The target was the DNA base-flipping protein YbaZ from Pseudomonas.

Target sequence: MTDEFNSQLHNTADHTAAIRRTALYTVLAQVPEGKVVTYGQLAELAMLGRAARWVGRTLSQLPDGTRLPWHRVVAAGGRLSLDAGTCSGAEQRARLRSEGVLIMKNRVDMARHGWRPEQACG

Starting binder sequence: SDDEFDPNDNEEEIERLRRELEELIREVKEAYRKRGYRLTVKIEPPQFGNSPELKLVRIFDQNGNEVFMGLLYRSPKGYRKFMKKLRKLLQ

Predicted complex (target, then binder):
């Protein structure tokens, strides 16, 4: 097996992963202030299929200081899965509260704060 | 993932689906116009990364309200999924 063959395999895998990350970040950037989205909903909107775990892992790898609104991503039912005792969990809660998002018993009210980009006209 | 990133390009089918999408957009605009709305369609490249296969499609009414947002991946499956989502605006 040649180095060229291995290089082609890595380039193909990197290209696919880059497209998936681009799709994810493009949709995430559209989540408005004061709204939230679930990992599963974000995966669906980004046309990634059933990829909630992959979304979660990918978002955990974002660099410090990113301008992408990762704090607006929550677990199913509005649950905040990032532990409040961690730096990231505390930051998420602080940023959501500064945007007017109500957090009660470790949940965001999805009826009030859930992002629904396809319902503006209805 | 599998549906949006299929490496098997069919340029003839993609061109046919592109034309169908243009017609669907006209149908949506006409349906909304009959209800008193003037829709503006914006098709933008992704703001993060450089992926010519992806476009962000946003549709706004005359008051600036966003009525549709969808991600269009340049493949037969990508077009079909996008058009299925867009057709929901017709009912």
């Amino acid at each position: 097996m040649t180095d060229e063959f291995n290089s082609q395999l890595h380039n193909t895998a990197d290209h696919t992963a880059a497209i998936r990350r681009t799709a994810l970040y493009t949709v995430l950037a559209q989540v408005p202030e004061g709204k939230v989205v679930t990992y599963g909903q974000l995966a669906e909107l980004a046309m990634l299929g059933r990829a909630a775990r992959w979304v979660g892992r990918t978002l955990s790898q974002l660099p410090d200081g990113t301008r992408l609104p990762w704090h607006r991503v929550v677990a199913a039912g509005g649950r905040l899965s990032l532990d409040a005792g961690t730096c990231s969990g505390a930051e998420q809660r602080a940023r959501l509260r500064s945007e007017g998002v109500l957090i009660m018993k470790n949940r965001v009210d999805m009826a009030r704060h859930g992002w629904r980009p396809e319902q503006a006209c209805g | 993932s599998d549906d949006e990133f299929d490496p098997n390009d069919n340029e003839e089918e993609i061109e046919r689906l592109r034309r169908e999408l243009e017609e669907l957009i006209r149908e949506v605009k006409e349906a909304y116009r009959k209800r008193g709305y003037r829709l503006t369609v914006k098709i933008e490249p992704p703001q993060f990364g450089n992926s010519p296969e992806l476009k962000l499609v946003r549709i706004f009414d005359q008051n600036g309200n966003e009525v549709f947002m969808g991600l269009l991946y340049r493949s037969p499956k990508g077009y079909r999924k996008f058009m299925k989502k867009l057709r929901k605006l017709l009912q």

All structures and outcomes described here were computed predictions of the interface, and none was measured in a laboratory.

After the edit of leucine 71 to methionine, the binder was predicted to hold the target far more tightly than the starting design did. On the binder's third strand, Met71 still lay against the target's Ala23, Thr26 and Ala46, but exchanged Val27 for Met47. Its flexible, unbranched side chain may have fitted this largely nonpolar patch better. Other contacts also formed, including binder Leu54 with target Ile19, and the design became the running best.

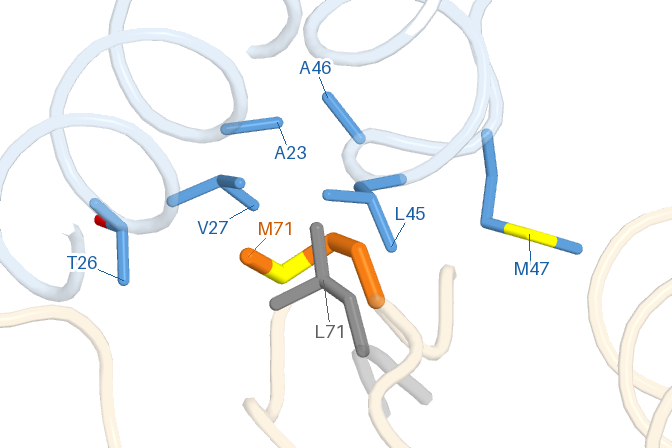
Leucine 71 to methionine, with the old side chain gray, the new one orange and target residues, including Ala23, Thr26, Ala46 and Met47, blue. In every panel, a dashed line is a polar contact in that particular model; the text goes by what most predictions agree on, which may be fewer bonds.

With leucine 56 to tyrosine, phenylalanine 68 to histidine and tyrosine 73 to leucine, predicted binding weakened sharply. Among these strand residues, Leu56 had rested on the target's Thr26 and Gln30, Phe68 had grazed Pro117 and Glu118, and Tyr73 had met Ile19, Ala23 and Met47. The altered binder could not be placed reliably, so the cause remained unclear.

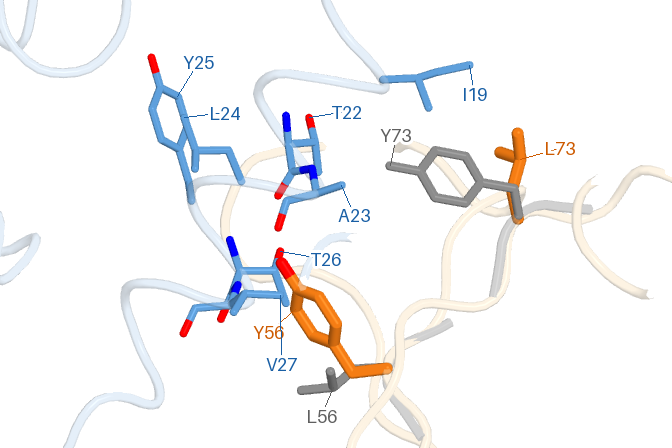
Tyrosine 73 to leucine and leucine 56 to tyrosine, overlaid on the earlier pose near target Ile19, Ala23 and Thr26.

Lysine 85 to asparagine made for a worse predicted binder. From the binder's second helix, both residues touched the target's Met47, but only lysine formed a salt bridge with its Glu118. Losing that charge pair probably contributed, although contacts shifted elsewhere too.

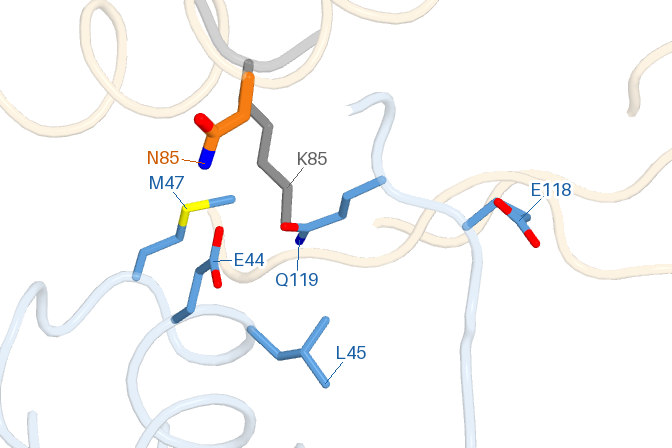
Lysine 85 to asparagine, beside target Met47 and Glu118.

The design containing glutamate 66 to serine was modelled to bind more tightly. This loop position stayed against the target's Pro117 and traded a backbone hydrogen bond with Gln119 for a bond to the Pro117 backbone. A short hydroxyl side chain may have suited that close approach. Binder Met71 also gained contact with target Val27, and the edit was carried forward.

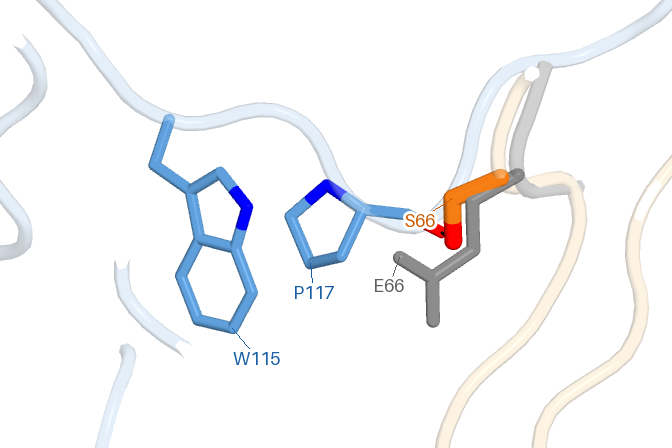
Glutamate 66 to serine, beside target Trp115 and Pro117.

For phenylalanine 82 to leucine, the predicted change in binding was negligible. Either side chain on the second helix only brushed the target's Met47, which suggested that the ring added little there. The running best was retained.

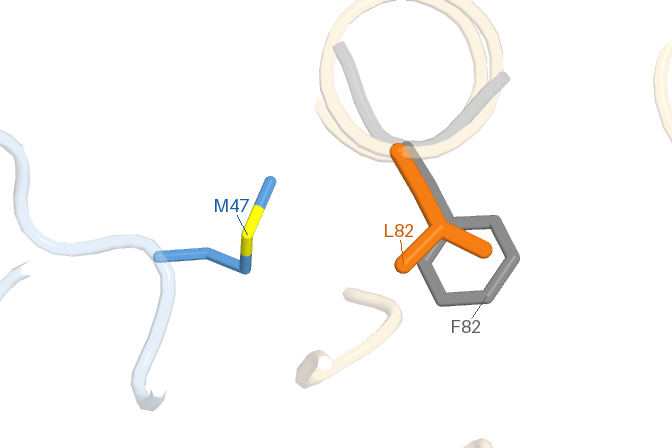
Phenylalanine 82 to leucine, near target Met47.

After arginine 35 to lysine, the binder was expected to hold on about as tightly as the running best. Arg35, on the first helix, had only skimmed the target's Cys121 and Gly122, so little was lost when lysine made no lasting contact. The edit was not kept.

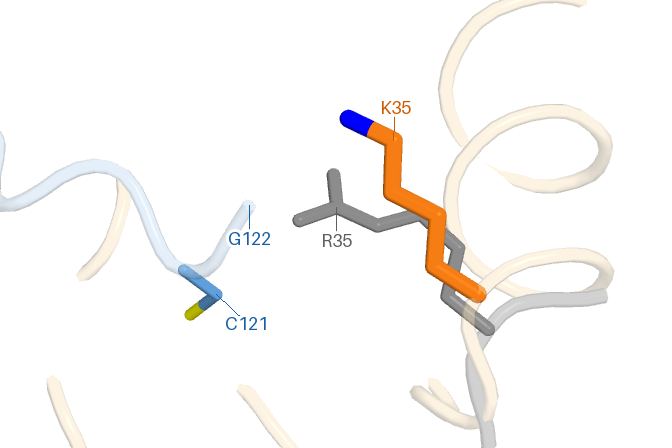
Arginine 35 to lysine, near target Cys121 and Gly122.

With phenylalanine 48 to aspartate, glutamate 53 to leucine and methionine 69 to phenylalanine, computed binding weakened. In the binder's loop, Asp48 gave up packing against the target's Tyr25 and Leu68, and Leu53 lost a hydrogen bond to its His15. On the third strand, Phe69 reached further across the target, adding Val27, Leu45 and Glu118. Placing a charge beside a hydrophobic patch was a plausible cost, but no edit could be blamed individually.

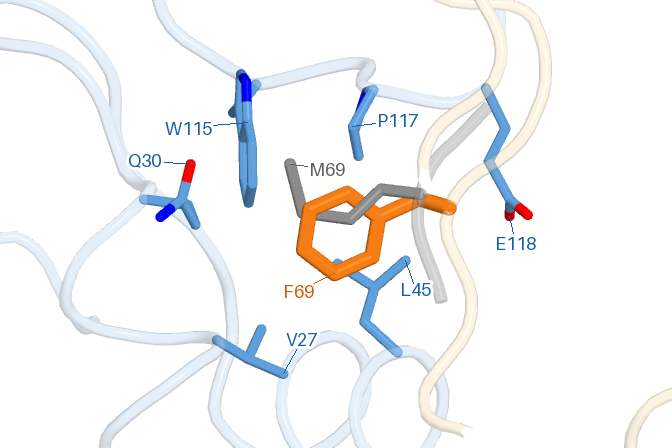
Methionine 69 to phenylalanine, among target Val27, Gln30, Leu45, Trp115 and Pro117.

Proline 46 to glutamine made for a poorer binder in the prediction. Pro46, in a loop, had sat against the target's helix at Thr22 and Thr26, whereas glutamine kept only Thr22. The rigid ring probably supplied a compact packing surface and may also have steadied the loop.

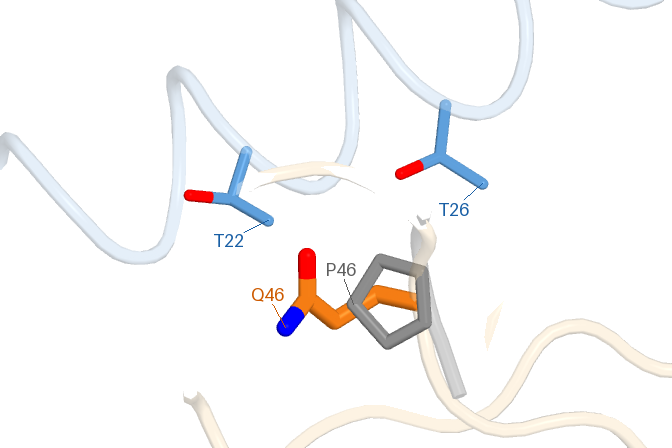
Proline 46 to glutamine, against target Thr22 and Thr26.

The design containing tyrosine 73 to isoleucine bound with essentially unchanged predicted tightness. Tyr73 had covered the target's Ile19, Ala23 and Met47 and hydrogen-bonded to its Ala46 backbone, while isoleucine made no persistent contact. The contacts did not explain why this loss was tolerated, and tyrosine was retained.

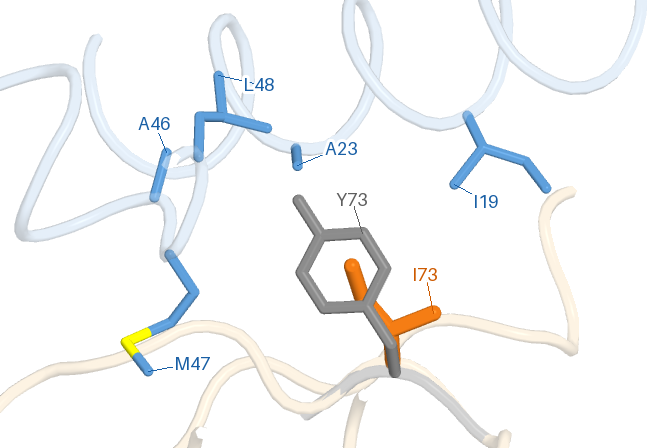
Tyrosine 73 to isoleucine, near target Ile19, Ala23, Ala46 and Met47.

For glycine 70 to serine, the computed effect on binding was close to none. Glycine on the third strand had lightly touched the target's Leu45, and serine leaned on its Met47. There seemed to be room for a small side chain but no benefit from it, and glycine stayed.

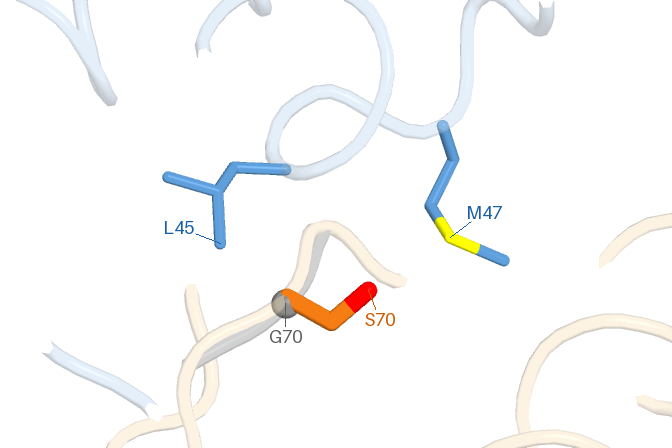
Glycine 70 to serine, beside target Leu45 and Met47.

After glutamate 4 to isoleucine, phenylalanine 48 to isoleucine and phenylalanine 82 to leucine, the binder was predicted to grip more tightly than the running best. In the amino-terminal loop, Ile4 grazed the target's Arg20 where glutamate had made no stable contact, and neighbouring binder Phe5 settled on target Ile19. Ile48 kept hydrophobic contact with target Tyr25 but not Leu68, and Leu82 remained peripheral. Since the edit at 82 had been neutral alone, the gain more likely involved position 4 or 48, though neither was isolated. All three edits were carried forward.

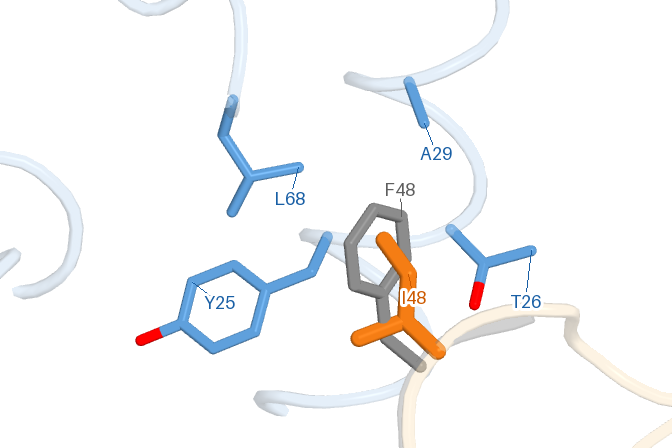
Phenylalanine 48 to isoleucine, near target Tyr25, Thr26, Ala29 and Leu68.

With arginine 35 to tyrosine, valine 67 to histidine and methionine 71 to phenylalanine, modelled binding declined. Tyr35 lost the hydrogen bond that arginine by then made to the target's Cys121 backbone, while position 67 on the third strand stayed marginal. Phe71 occupied the same patch as methionine but lacked its contact with target Met47 and its backbone hydrogen bond with target Leu45. The stiff ring may have displaced the strand, although the accompanying edits left this uncertain.

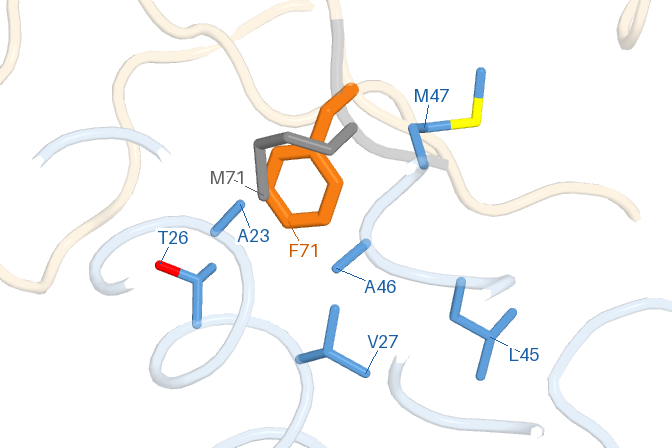
Methionine 71 to phenylalanine, among target Ala23, Val27, Leu45, Ala46 and Met47.

Phenylalanine 68 to methionine made for a binder of much the same predicted strength. Both residues hydrogen-bonded to the target's Pro117 backbone through their own backbone, an interaction that needs no particular side chain. Phenylalanine was kept.

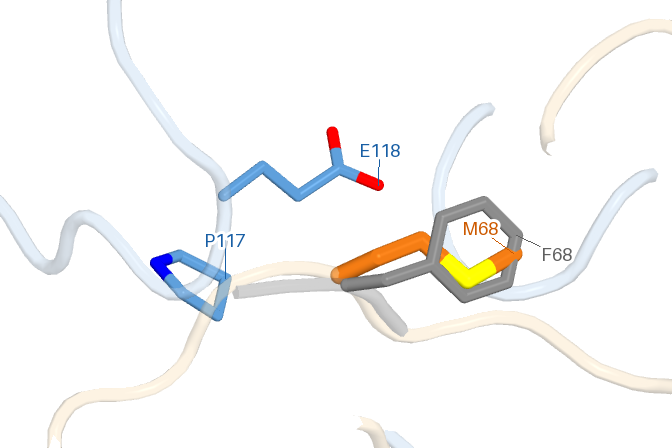
Phenylalanine 68 to methionine, beside target Pro117 and Glu118.

The design containing phenylalanine 5 to aspartate, phenylalanine 68 to tyrosine and lysine 85 to tyrosine was predicted to bind far more loosely. Tyr68 preserved the backbone bond, but Asp5 left the target's Ile19, and Tyr85 lost both the packing on its Met47 and the salt bridge to its Glu118. Binder Tyr32, Arg35 and Tyr37 also released target Cys121. The result was consistent with a role for the charge at 85, without revealing its share of the loss.

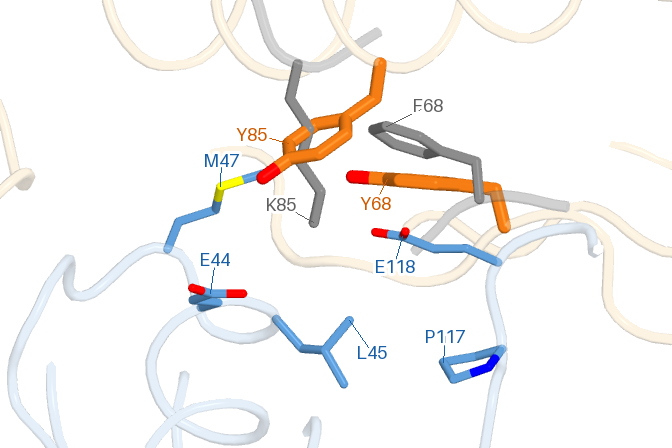
Lysine 85 to tyrosine and phenylalanine 68 to tyrosine, near target Met47, Pro117 and Glu118.

For lysine 34 to arginine, arginine 58 to asparagine and methionine 69 to leucine, the predicted change in binding was a decrease. Position 34, on the first helix, had no regular target contact in either form. On the second strand, the shorter Asn58 lost arginine's hydrogen bond to target Gln30. Leu69 gained the target's Val27 and Leu45 but left Pro117. Either loss could have mattered.

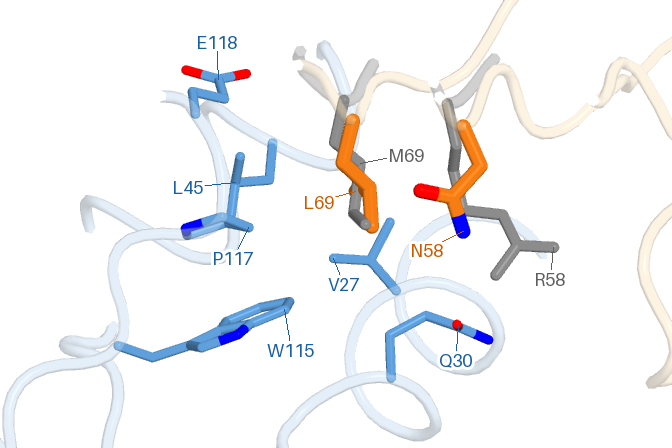
Methionine 69 to leucine and arginine 58 to asparagine, near target Gln30, Trp115 and Pro117.

After methionine 71 to lysine, the binder was expected to hold the target far more loosely than the running best did. Methionine had nestled among the target's Ala23, Thr26, Ala46 and Met47, whereas no dependable arrangement of the complex emerged with lysine. Both side chains are long and flexible, so the likely penalty was burying a charge in a largely nonpolar site.

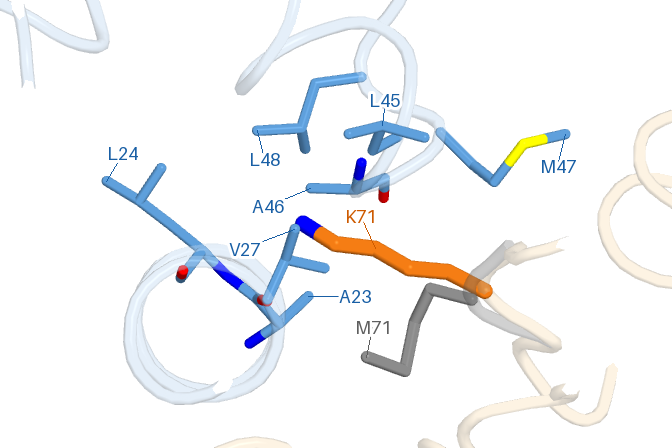
Methionine 71 to lysine, overlaid on the earlier pose near target Ala23, Val27, Ala46 and Met47.

With methionine 69 to leucine alone, predicted binding held steady. Leucine kept the target's Gln30, Trp115 and Pro117 and added Val27 and Leu45, while binder Arg35 lost its bond to target Cys121. This tolerance pointed to the edit at 58 as the likelier cause of the earlier decline involving Leu69, though a combined effect remained possible. Methionine was retained.

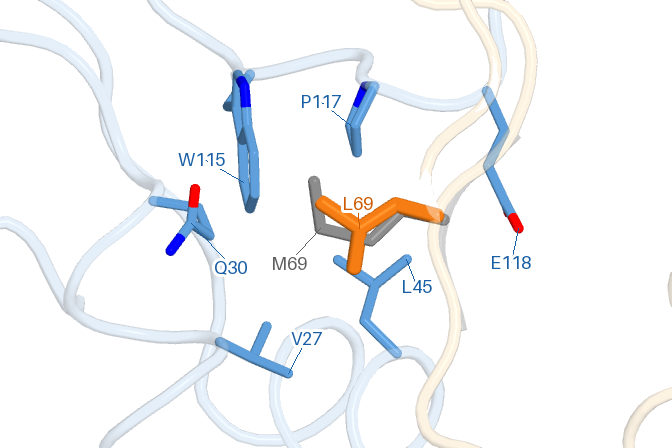
Methionine 69 to leucine, among target Val27, Gln30, Leu45, Trp115 and Pro117.

The best design overall combined leucine 71 to methionine, glutamate 66 to serine, glutamate 4 to isoleucine, phenylalanine 48 to isoleucine and phenylalanine 82 to leucine. It was predicted to bind far better than the start, with a confidently modelled interface.

Final binder sequence: SDDIFDPNDNEEEIERLRRELEELIREVKEAYRKRGYRLTVKIEPPQIGNSPELKLVRIFDQNGNSVFMGMLYRSPKGYRKLMKKLRKLLQ

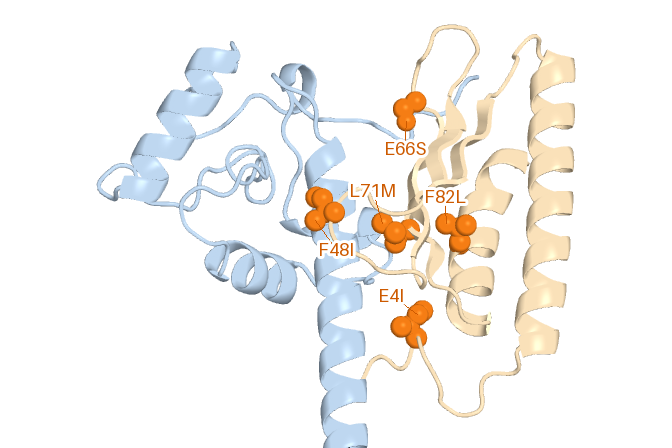
The final complex, with the target pale blue, the binder pale orange and side chains that differ from the start as orange spheres.

Taken together, the predictions favored a binder whose third strand presented nonpolar side chains to YbaZ and hydrogen-bonded to its backbone at Leu45 and Pro117. The clearest preference was for methionine at binder position 71, facing target Ala23, Thr26, Ala46 and Met47. Single edits also supported serine at 66 beside target Pro117, proline at 46 against target Thr22 and Thr26, and lysine at 85 opposite target Glu118, while either methionine or leucine served at 69. Evidence from combined edits more tentatively favored hydrophobic residues at binder positions 4, 5 and 48, and arginine at 58 for target Gln30. Binder positions 35, 68, 70, 73 and 82 tolerated the replacements tested singly. The predictions argued most strongly against lysine at 71, and also against removing the positive charge at 85 or the ring at 46. With less certainty, they disfavored aspartate at 5 or 48 and aromatic bulk at 56 or 71.